# Substitutions in an antibody against YneA

The antibody studied here covers a largely polar surface of YneA, a cell division suppressor protein from Priestia megaterium. The patch runs from a helix through a loop to neighbouring strands, mixing acidic side chains with asparagines, lysines and a few hydrophobic groups. All structures and binding outcomes here are computed predictions, not laboratory measurements.

Target sequence: MQQFLHSMKHYAIFFAVIAALTYVLTLVLGADKVDLDKYSTVTITKGDTLWELSNKYHNHHHLTTNEFVKWVEDVNDLNSDTAQSLSPGDKLYIPVLKKELHNQVAIEQ

Starting antibody variable domains: VH: QVQLVQSGAEVKKPGASVKVSCKASGYSGTYYAVHWVRQAPGQGLEWMGRIFPDINNKKYAPRLQDRVTMTRDTSTSTVYMELSSLRSEDTAVYYCARPDGKGFAYWGQGTTVTVSS VL: DVVMTQSPLSLPVTLGQPASISCKSSQSLLNIHGINKLNWFQQRPGQSPRRLIYEASNRGSGVPDRFSGSGSGTDFTLKISRVEAEDVGVYYCMQPFASPRTFGQGTRLEIK

The two are predicted to dock like this:
């Protein structure tokens, strides 16, 4: 009984390693592709800025504020004009994986 | 490999509407914006707007925003551009284009729309 | 709207010789990240446009190294070090800095 549970722990570790290797291989083979289906979206409300969004989600990404802002601008095809304002009701992709925000879905409402 | 295939050429009268389709073959194209750019005969390129199909997020060029509508059918990986109240100056080749984060990496073959009385 | 002005509009070039195309914008295209938001496209006769250069100086995938971009702010240049027969076409600059995105008038490159 205990030997079976120990063996299952080994299979789980190997599975995780194979999943990580598969993920890395996918990144290498698709280096110029972004899979936006993995990333969360946010609905813009009045007064939101990209800098405030970076801070709001700082525990769910490993980017600096400038990297976060650049990613959102590039991915969402936002204009780089410094006078640009976000339109309330717009949906934007953010550099936060959906799995990182499972508990945050209710907050967006 | 993603390819963008557009609908065929159209001949329209002034005041009519035209709807051009752009389908991504090899499906994964609903993850990126699709832009529309047109080119009048012997003239340069004009950006018309773009749509993010998965989230239905749209932006239109201000000059055209009253006449252009962009829609999508995510089940077929297809986006549409509809231009209403056609005028002779709308005669052009209409392209769909898809960025890869660094600019328009993929272009459709173009759709010729001729507006004549 | 940001006005993009190309010169020359017509550029006859001897095969194997260099070519240079100027693009000037009515406002700076340098963003807050220090990146010049300027793209170059090539349109061969009867074909769709093709991306050559992004962010003023970076070559797109599959673009030969004889194409190079330079410039900053409002003044940009596309250079072809040795023109080949396949380079015939119209070249456009485009700014994705401000809404709406706008293109230059185009420069027609021909072999003389």
């Amino acid at each position: 009984m205990q030997q079976f549970l120990h063996s299952m722990k080994h299979y789980a570790i190997f599975f995780a390693v194979i999943a990580a290797l598969t993920y890395v291989l996918t990144l290498v083979l698709g280096a110029d592709k972004v899979d936006l289906d993995k990333y969360s979206t946010v609905t813009i409300t009045k007064g939101d800025t990209l800098w405030e969004l970076s801070n709001k989600y700082h525990n769910h990404h490993h980017l600096t504020t400038n990297e976060f802002v650049k990613w959102v601008e590039d991915v969402n095809d936002l204009n780089s004009d410094t006078a640009q304002s976000l339109s309330p009701g717009d949906k934007l992709y953010i550099p936060v994986l959906k799995k990182e925000l499972h508990n945050q879905v209710a907050i967006e409402q | 490999q993603v390819q963008l295939v557009q609908s065929g050429a159209e001949v329209k009268k002034p005041g009519a509407s035209v709807k051009v389709s752009c389908k991504a073959s090899g499906y994964s194209g609903t993850y990126y914006a699709v832009h529309w750019v047109r080119q009048a005969p012997g003239q340069g390129l004009e950006w018309m707007g773009r749509i993010f199909p998965d989230i239905n997020n749209k932006k239109y060029a201000p000059r055209l925003q009253d006449r252009v509508t962009m829609t999508r059918d995510t089940s077929t990986s297809t986006v549409y551009m509809e231009l209403s109240s056609l005028r002779s100056e709308d005669t052009a080749v209409y392209y769909c284009a898809r960025p890869d984060g660094k600019g328009f990496a993929y272009w459709g073959q173009g759709t010729t729309v001729t507006v004549s009385s | 709207d940001v006005v993009m002005t190309q010169s020359p509009l017509s550029l006859p070039v001897t095969l194997g010789q260099p070519a240079s195309i100027s693009c000037k914008s009515s406002q700076s295209l340098l963003n807050i990240h220090g990146i010049n938001k300027l793209n170059w496209f090539q349109q061969r006769p009867g074909q769709s446009p093709r991306r050559l250069i992004y962010e003023a100086s970076n070559r797109g995938s599959g673009v030969p190294d004889r194409f190079s971009g330079s410039g900053s702010g409002t003044d940009f240049t596309l250079k072809i070090s040795r023109v080949e027969a396949e380079d015939v076409g119209v070249y456009y600059c485009m700014q994705p800095f401000a809404s709406p995105r706008t293109f230059g008038q185009g420069t027609r490159l021909e072999i003389k």

Numbering is sequential along each chain, not by an antibody scheme. Antibody residues are marked heavy-chain or light-chain, and all others belong to the target. Each trial modifies the incumbent, the best design so far, and is compared with it.

## Trial 1: heavy-chain Gly29Ser and light-chain Pro96Asp

Heavy-chain Gly29Ser with light-chain Pro96Asp is thought to leave the antibody less able to bind. Beforehand, the glycine has no stable contact and the proline only grazes Asn79 and Ser80. The variant cannot be placed reliably on the target, so contacts cannot explain the loss or assign it to either substitution.

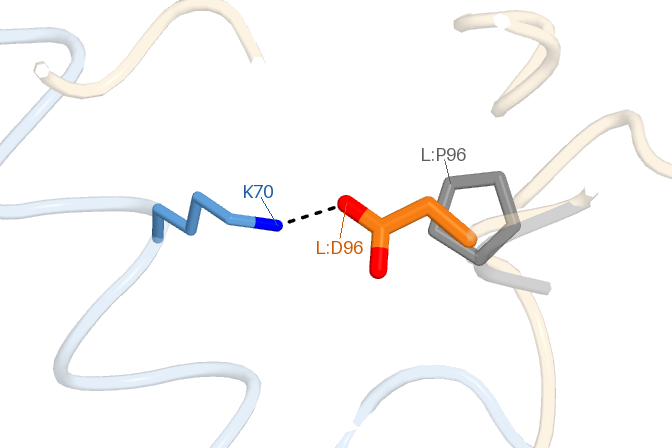
Light-chain Pro96Asp with target Lys70, the old antibody overlaid on the new pose; close-ups show old side chains gray, new ones orange and target residues blue. Only one of the repeated predictions is pictured each time, with dashes for its possible hydrogen bonds; a bond that most other predictions lack is treated as absent in the text.

## Trial 2: light-chain His33Ile

With light-chain His33Ile, predicted binding comes out about equal to the incumbent's. The CDR-L1 histidine rests against Val69 and Lys70 and hydrogen-bonds to Glu73. Isoleucine cannot form that bond but extends the packing to Trp51 and Asn66, perhaps an even exchange. The starting design stays.

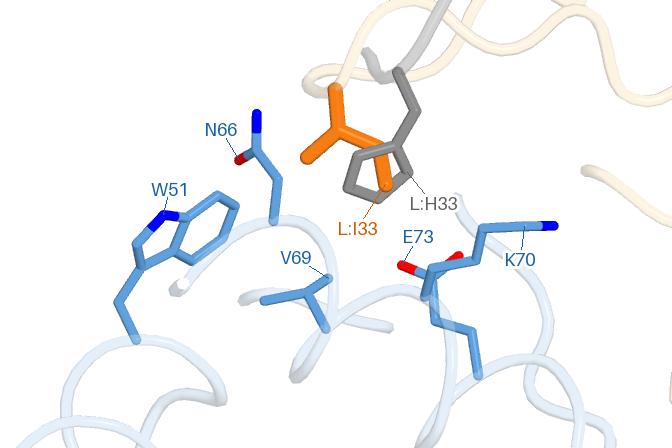
Light-chain His33Ile with target Trp51, Asn66, Val69, Lys70 and Glu73.

## Trial 3: heavy-chain Tyr32Ile

Per the model, heavy-chain Tyr32Ile probably impairs recognition of the target. The CDR-H1 tyrosine hydrogen-bonds to the backbone of Val34, which isoleucine's short, nonpolar side chain cannot do. That may account for the loss, although the variant's pose is too uncertain to tell.

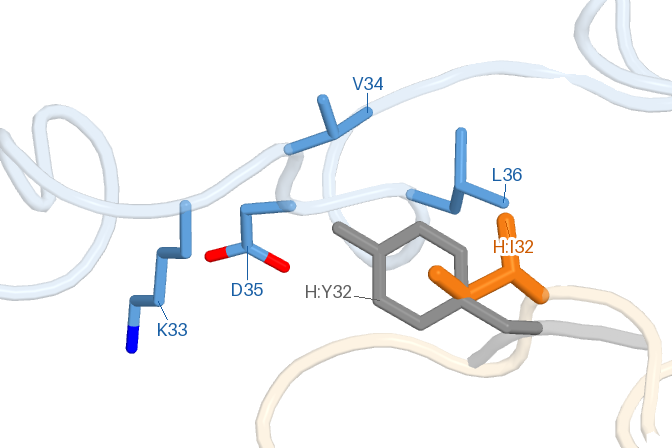
Heavy-chain Tyr32Ile with target Lys33, Val34, Asp35 and Leu36.

## Trial 4: heavy-chain Phe52Leu and light-chain Pro96Asp

Predicted affinity following heavy-chain Phe52Leu and light-chain Pro96Asp turns out far higher, and this variant becomes the incumbent. In CDR-H2, phenylalanine lies against Asn76, Asp77 and Tyr93, whereas the smaller leucine touches only Asn76. Nearby, heavy-chain Arg50 gains hydrogen bonds to the backbones of Asn76 and Asp77, possibly because it has more room.

In CDR-L3, the aspartate bonds to Asn79 through both side chain and backbone, while proline has neither a polar side chain nor a backbone NH. Light-chain Lys37 loses its salt bridge to Asp74. Neither substitution is tested alone, so the credit belongs to the pair.

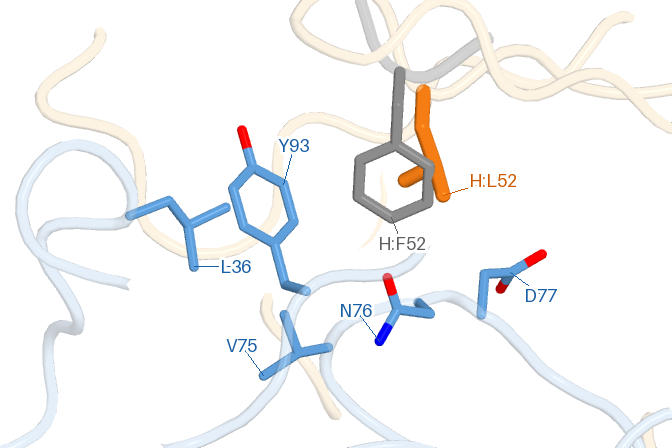
Heavy-chain Phe52Leu with target Leu36, Val75, Asn76, Asp77 and Tyr93.

## Trial 5: heavy-chain Gly29Ser

The computed result for heavy-chain Gly29Ser is unaltered binding. Glycine has no lasting contact here, and serine merely brushes Asp32, Lys33 and Val34. Its hydroxyl apparently finds no useful partner, and the substitution is not kept.

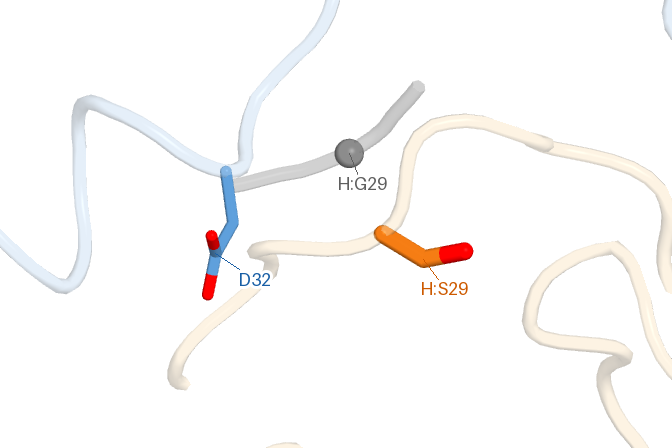
Heavy-chain Gly29Ser with target Asp32, the old antibody overlaid on the new pose.

## Trial 6: heavy-chain Asp54Val

The heavy-chain Asp54Val variant is predicted to bind less tightly than the incumbent. Valine removes a CDR-H2 negative charge close to Asp37 and settles against Tyr93, both seemingly helpful changes. Heavy-chain Arg50 does lose its bond to the Asp77 backbone, but the contacts offer no clear explanation.

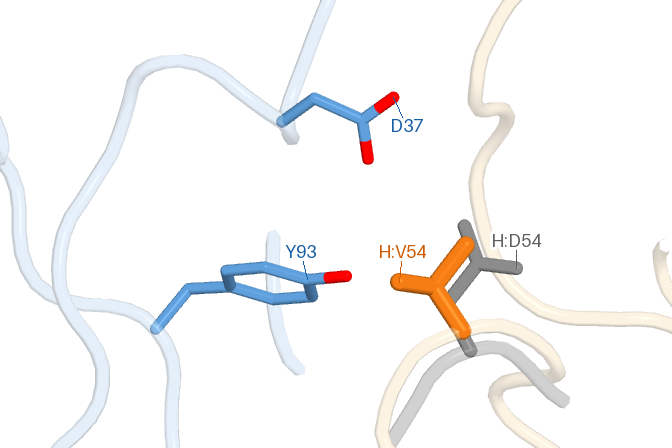
Heavy-chain Asp54Val with target Asp37 and Tyr93.

## Trial 7: heavy-chain Ala33Ile

Heavy-chain Ala33Ile is expected to leave the antibody just as able to bind. Both side chains sit against Asp77, though the pose shifts with isoleucine. Extra hydrocarbon probably offers little to a charged partner, and alanine stays.

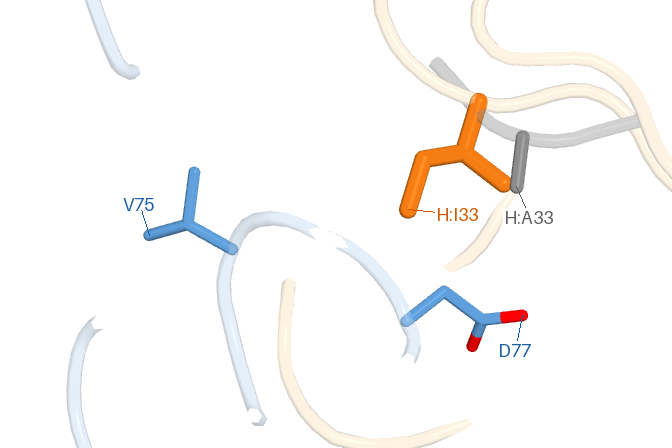
Heavy-chain Ala33Ile with target Val75 and Asp77.

## Trial 8: heavy-chain His35Arg

With heavy-chain His35Arg, modelled binding comes out level with the incumbent, which stays. Histidine only skims Asp77, while arginine forms a salt bridge with it. However, heavy-chain Arg50 loses its bonds to the Asn76 and Asp77 backbones, which may cancel the benefit.

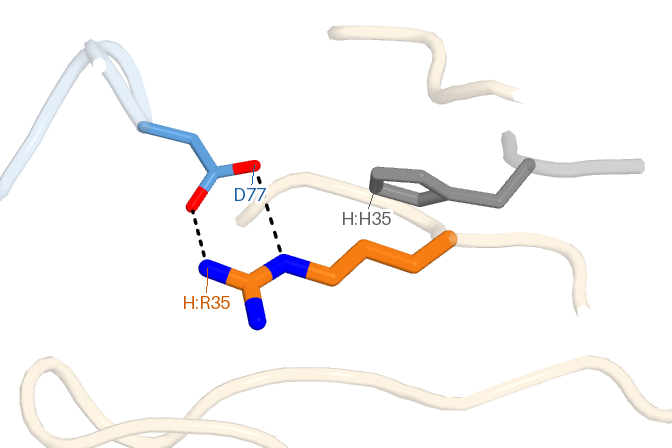
Heavy-chain His35Arg with target Asp77.

## Trial 9: light-chain His33Phe

Per the model, light-chain His33Phe probably leaves recognition intact. Phenylalanine keeps the Lys70 contact, gives up the Glu73 hydrogen bond and reaches Asn66 and Val69 in a shifted pose. As with isoleucine, broader packing seems to compensate for the polar bond. Histidine is retained.

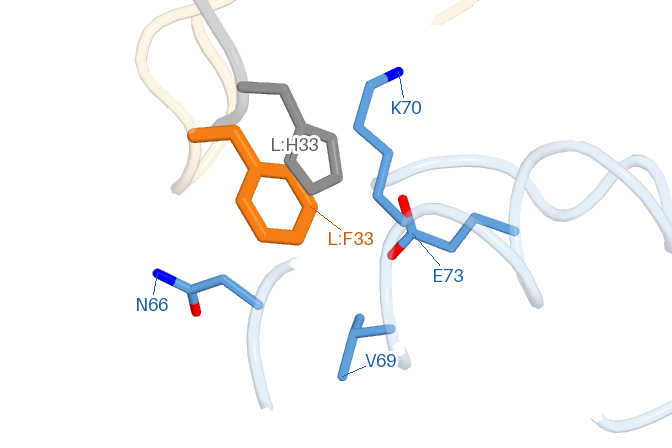
Light-chain His33Phe with target Asn66, Val69, Lys70 and Glu73.

## Trial 10: heavy-chain Thr30Ser

Computed affinity following heavy-chain Thr30Ser turns out essentially unchanged. Threonine lightly touches Asp35 and Leu36, whereas serine leans on Val34. The methyl group that distinguishes them appears to matter little, and threonine stays.

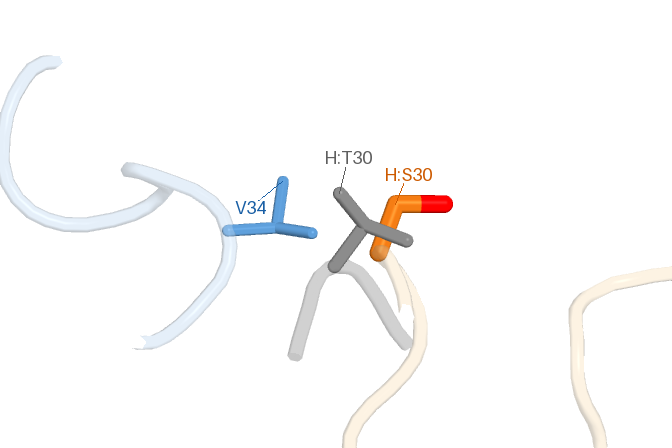
Heavy-chain Thr30Ser with target Val34, the old antibody overlaid on the new pose.

## Trial 11: heavy-chain Ser28Glu and Asp54Phe

For heavy-chain Ser28Glu with heavy-chain Asp54Phe, the computation gives about the same binding, and neither is kept. Glutamate replaces an unengaged serine and makes a backbone-to-backbone bond with Leu29. Phenylalanine, like valine earlier, removes the charge near Asp37 and meets Tyr93. These gains may be offset as heavy-chain Arg50 and heavy-chain Asn57 lose bonds to the target backbone.

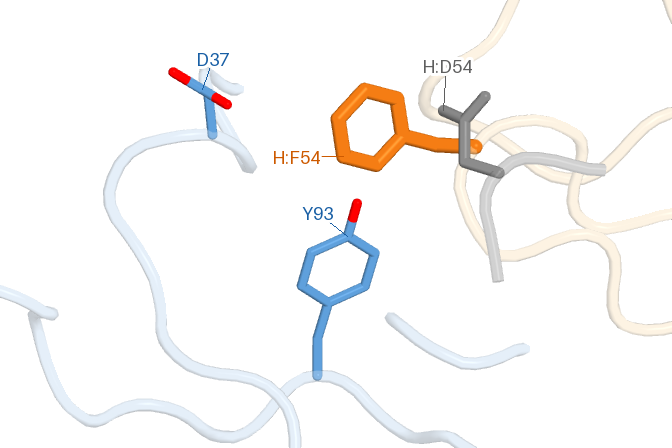
Heavy-chain Asp54Phe with target Asp37 and Tyr93.

## Trial 12: heavy-chain Ser28Asp and light-chain Arg101Asn

The variant carrying heavy-chain Ser28Asp and light-chain Arg101Asn is predicted to bind about as tightly as the incumbent. The aspartate just reaches Lys33, where serine had no regular partner. In CDR-L3, asparagine exchanges arginine's salt bridge to Asp77 for a hydrogen bond to Asn79. That bridge seems replaceable in this pairing, but neither substitution goes forward.

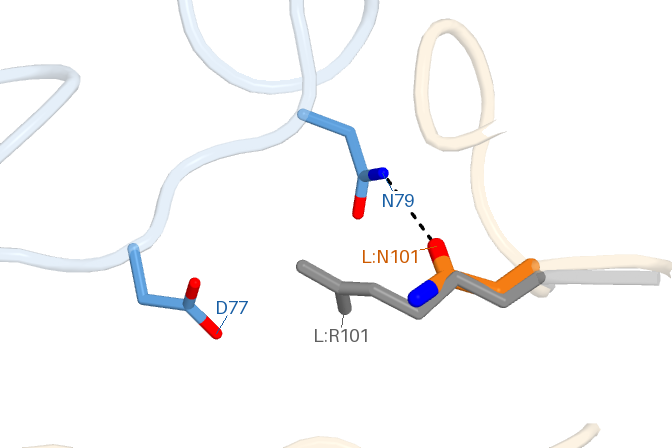
Light-chain Arg101Asn with target Asp77 and Asn79.

## Trial 13: light-chain Asp96Ser and Ser99Tyr

Light-chain Asp96Ser with light-chain Ser99Tyr is expected to leave the antibody less able to bind. The new serine loses the aspartate's bonds to Asn79. The tyrosine bonds to Asp77 and lies against Asn79, replacing a backbone bond to Asp81. The pose shifts and CDR-H2 loses contacts. The missing Asn79 bonds or the tyrosine's bulk could each be responsible.

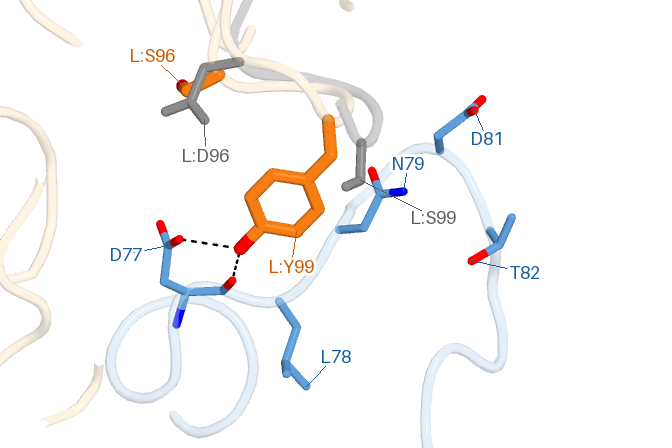
Light-chain Asp96Ser and Ser99Tyr with target Asp77, Leu78, Asn79, Asp81 and Thr82.

## Trial 14: heavy-chain Pro99Arg

With heavy-chain Pro99Arg, predicted binding comes out slightly stronger, giving a new incumbent. The CDR-H3 proline has no consistent contact, whereas arginine reaches Asp77, packing against it and forming a salt bridge. The gain may be small because other arginines already share that charge, and heavy-chain Arg50 loses its bond to the Asn76 backbone.

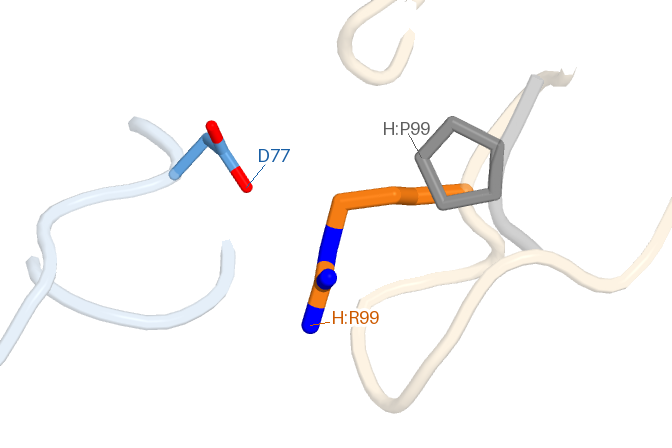
Heavy-chain Pro99Arg with target Asp77.

## Trial 15: light-chain Phe97His and Ser99Pro

Per the model, light-chain Phe97His with light-chain Ser99Pro probably impairs recognition. Phenylalanine covers Ser80 and pairs with it backbone to backbone; histidine offers a different hydrogen bond without the packing. Proline presses on Asn79, where serine only grazed Asn79 and Asp81. A poorer fit along Ser80 is a plausible cause, though either substitution could produce it.

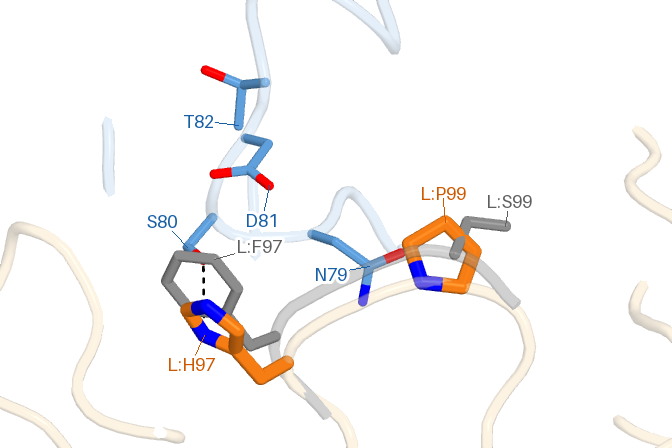
Light-chain Phe97His and Ser99Pro with target Asn79, Ser80, Asp81 and Thr82.

## Trial 16: heavy-chain Gly29Ser

On the current incumbent, modelled affinity following heavy-chain Gly29Ser turns out unchanged. A glancing contact with Asp35 gives way to an equally faint one with Val34. Serine again seems to add nothing, so glycine stays.

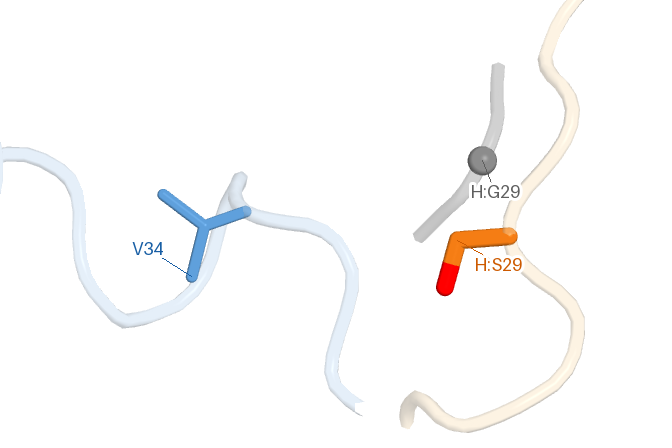
Heavy-chain Gly29Ser with target Val34.

## Trial 17: heavy-chain Lys102Tyr

Binding computed for heavy-chain Lys102Tyr is about the same. Tyrosine removes a CDR-H3 positive charge near Lys70 but finds no stable partner, and heavy-chain His35 loses a hydrogen bond to Asp77. Any relief from repulsion may be small or offset, and lysine stays.

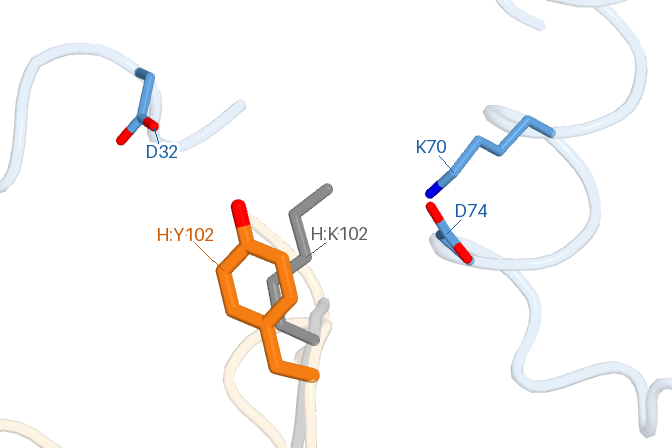
Heavy-chain Lys102Tyr with target Asp32, Lys70 and Asp74.

## Trial 18: heavy-chain Gly103Lys

The heavy-chain Gly103Lys variant is predicted to bind more tightly than the incumbent and replaces it. Glycine makes no lasting contact, while lysine hydrogen-bonds to Asp32 through its own backbone. Heavy-chain Thr30 also engages Asp32, and heavy-chain Tyr31 bonds to the Ala31 backbone. The lysine shows no salt bridge, so the benefit may come from loop shape or general attraction to an acidic surface.

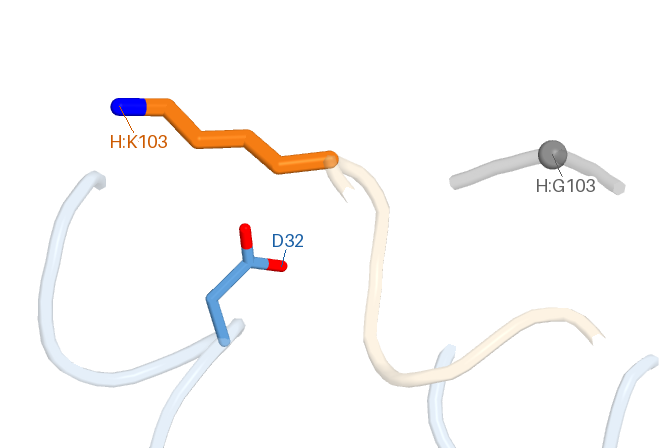
Heavy-chain Gly103Lys with target Asp32, the old antibody overlaid on the new pose.

## The resulting design

The best design carries heavy-chain Phe52Leu, Pro99Arg and Gly103Lys together with light-chain Pro96Asp. It is predicted to bind far better than the start, with a confidently modelled interface.

Final sequence: VH: QVQLVQSGAEVKKPGASVKVSCKASGYSGTYYAVHWVRQAPGQGLEWMGRILPDINNKKYAPRLQDRVTMTRDTSTSTVYMELSSLRSEDTAVYYCARRDGKKFAYWGQGTTVTVSS VL: DVVMTQSPLSLPVTLGQPASISCKSSQSLLNIHGINKLNWFQQRPGQSPRRLIYEASNRGSGVPDRFSGSGSGTDFTLKISRVEAEDVGVYYCMQDFASPRTFGQGTRLEIK

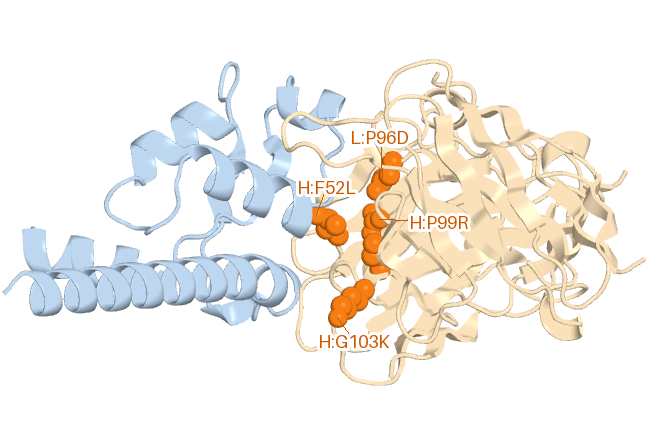
The whole final complex, with the target pale blue, the antibody pale orange and side chains that differ from the start as orange spheres.

## What this target wants

The predictions favor positive side chains around Asp77, which forms salt bridges with heavy-chain Arg50, heavy-chain Arg99 and the seemingly replaceable light-chain Arg101. Further out, heavy-chain Lys59 pairs with Asp90 and heavy-chain Lys102 with Asp74, while hydrophobic heavy-chain Ile55 covers the strand from Lys91 to Tyr93.

They also favor a close backbone fit. Light-chain Asp96, Phe97 and Ser99 follow the target from Asn79 to Asp81, with that aspartate favored in combination with the compact heavy-chain Leu52. Heavy-chain Thr30, Tyr31 and Lys103 hold the target segment around Asp32. Light-chain position 33 accepts either polar bonding or hydrophobic packing, and the substitutions tried at heavy-chain positions 28 to 30 bring no evident gain.

The predictions argue against isoleucine at heavy-chain position 32, valine at heavy-chain position 54, and CDR-L3 changes that give up the backbone bonds to Asn79 or Ser80. A new contact is best judged alongside the contacts it displaces.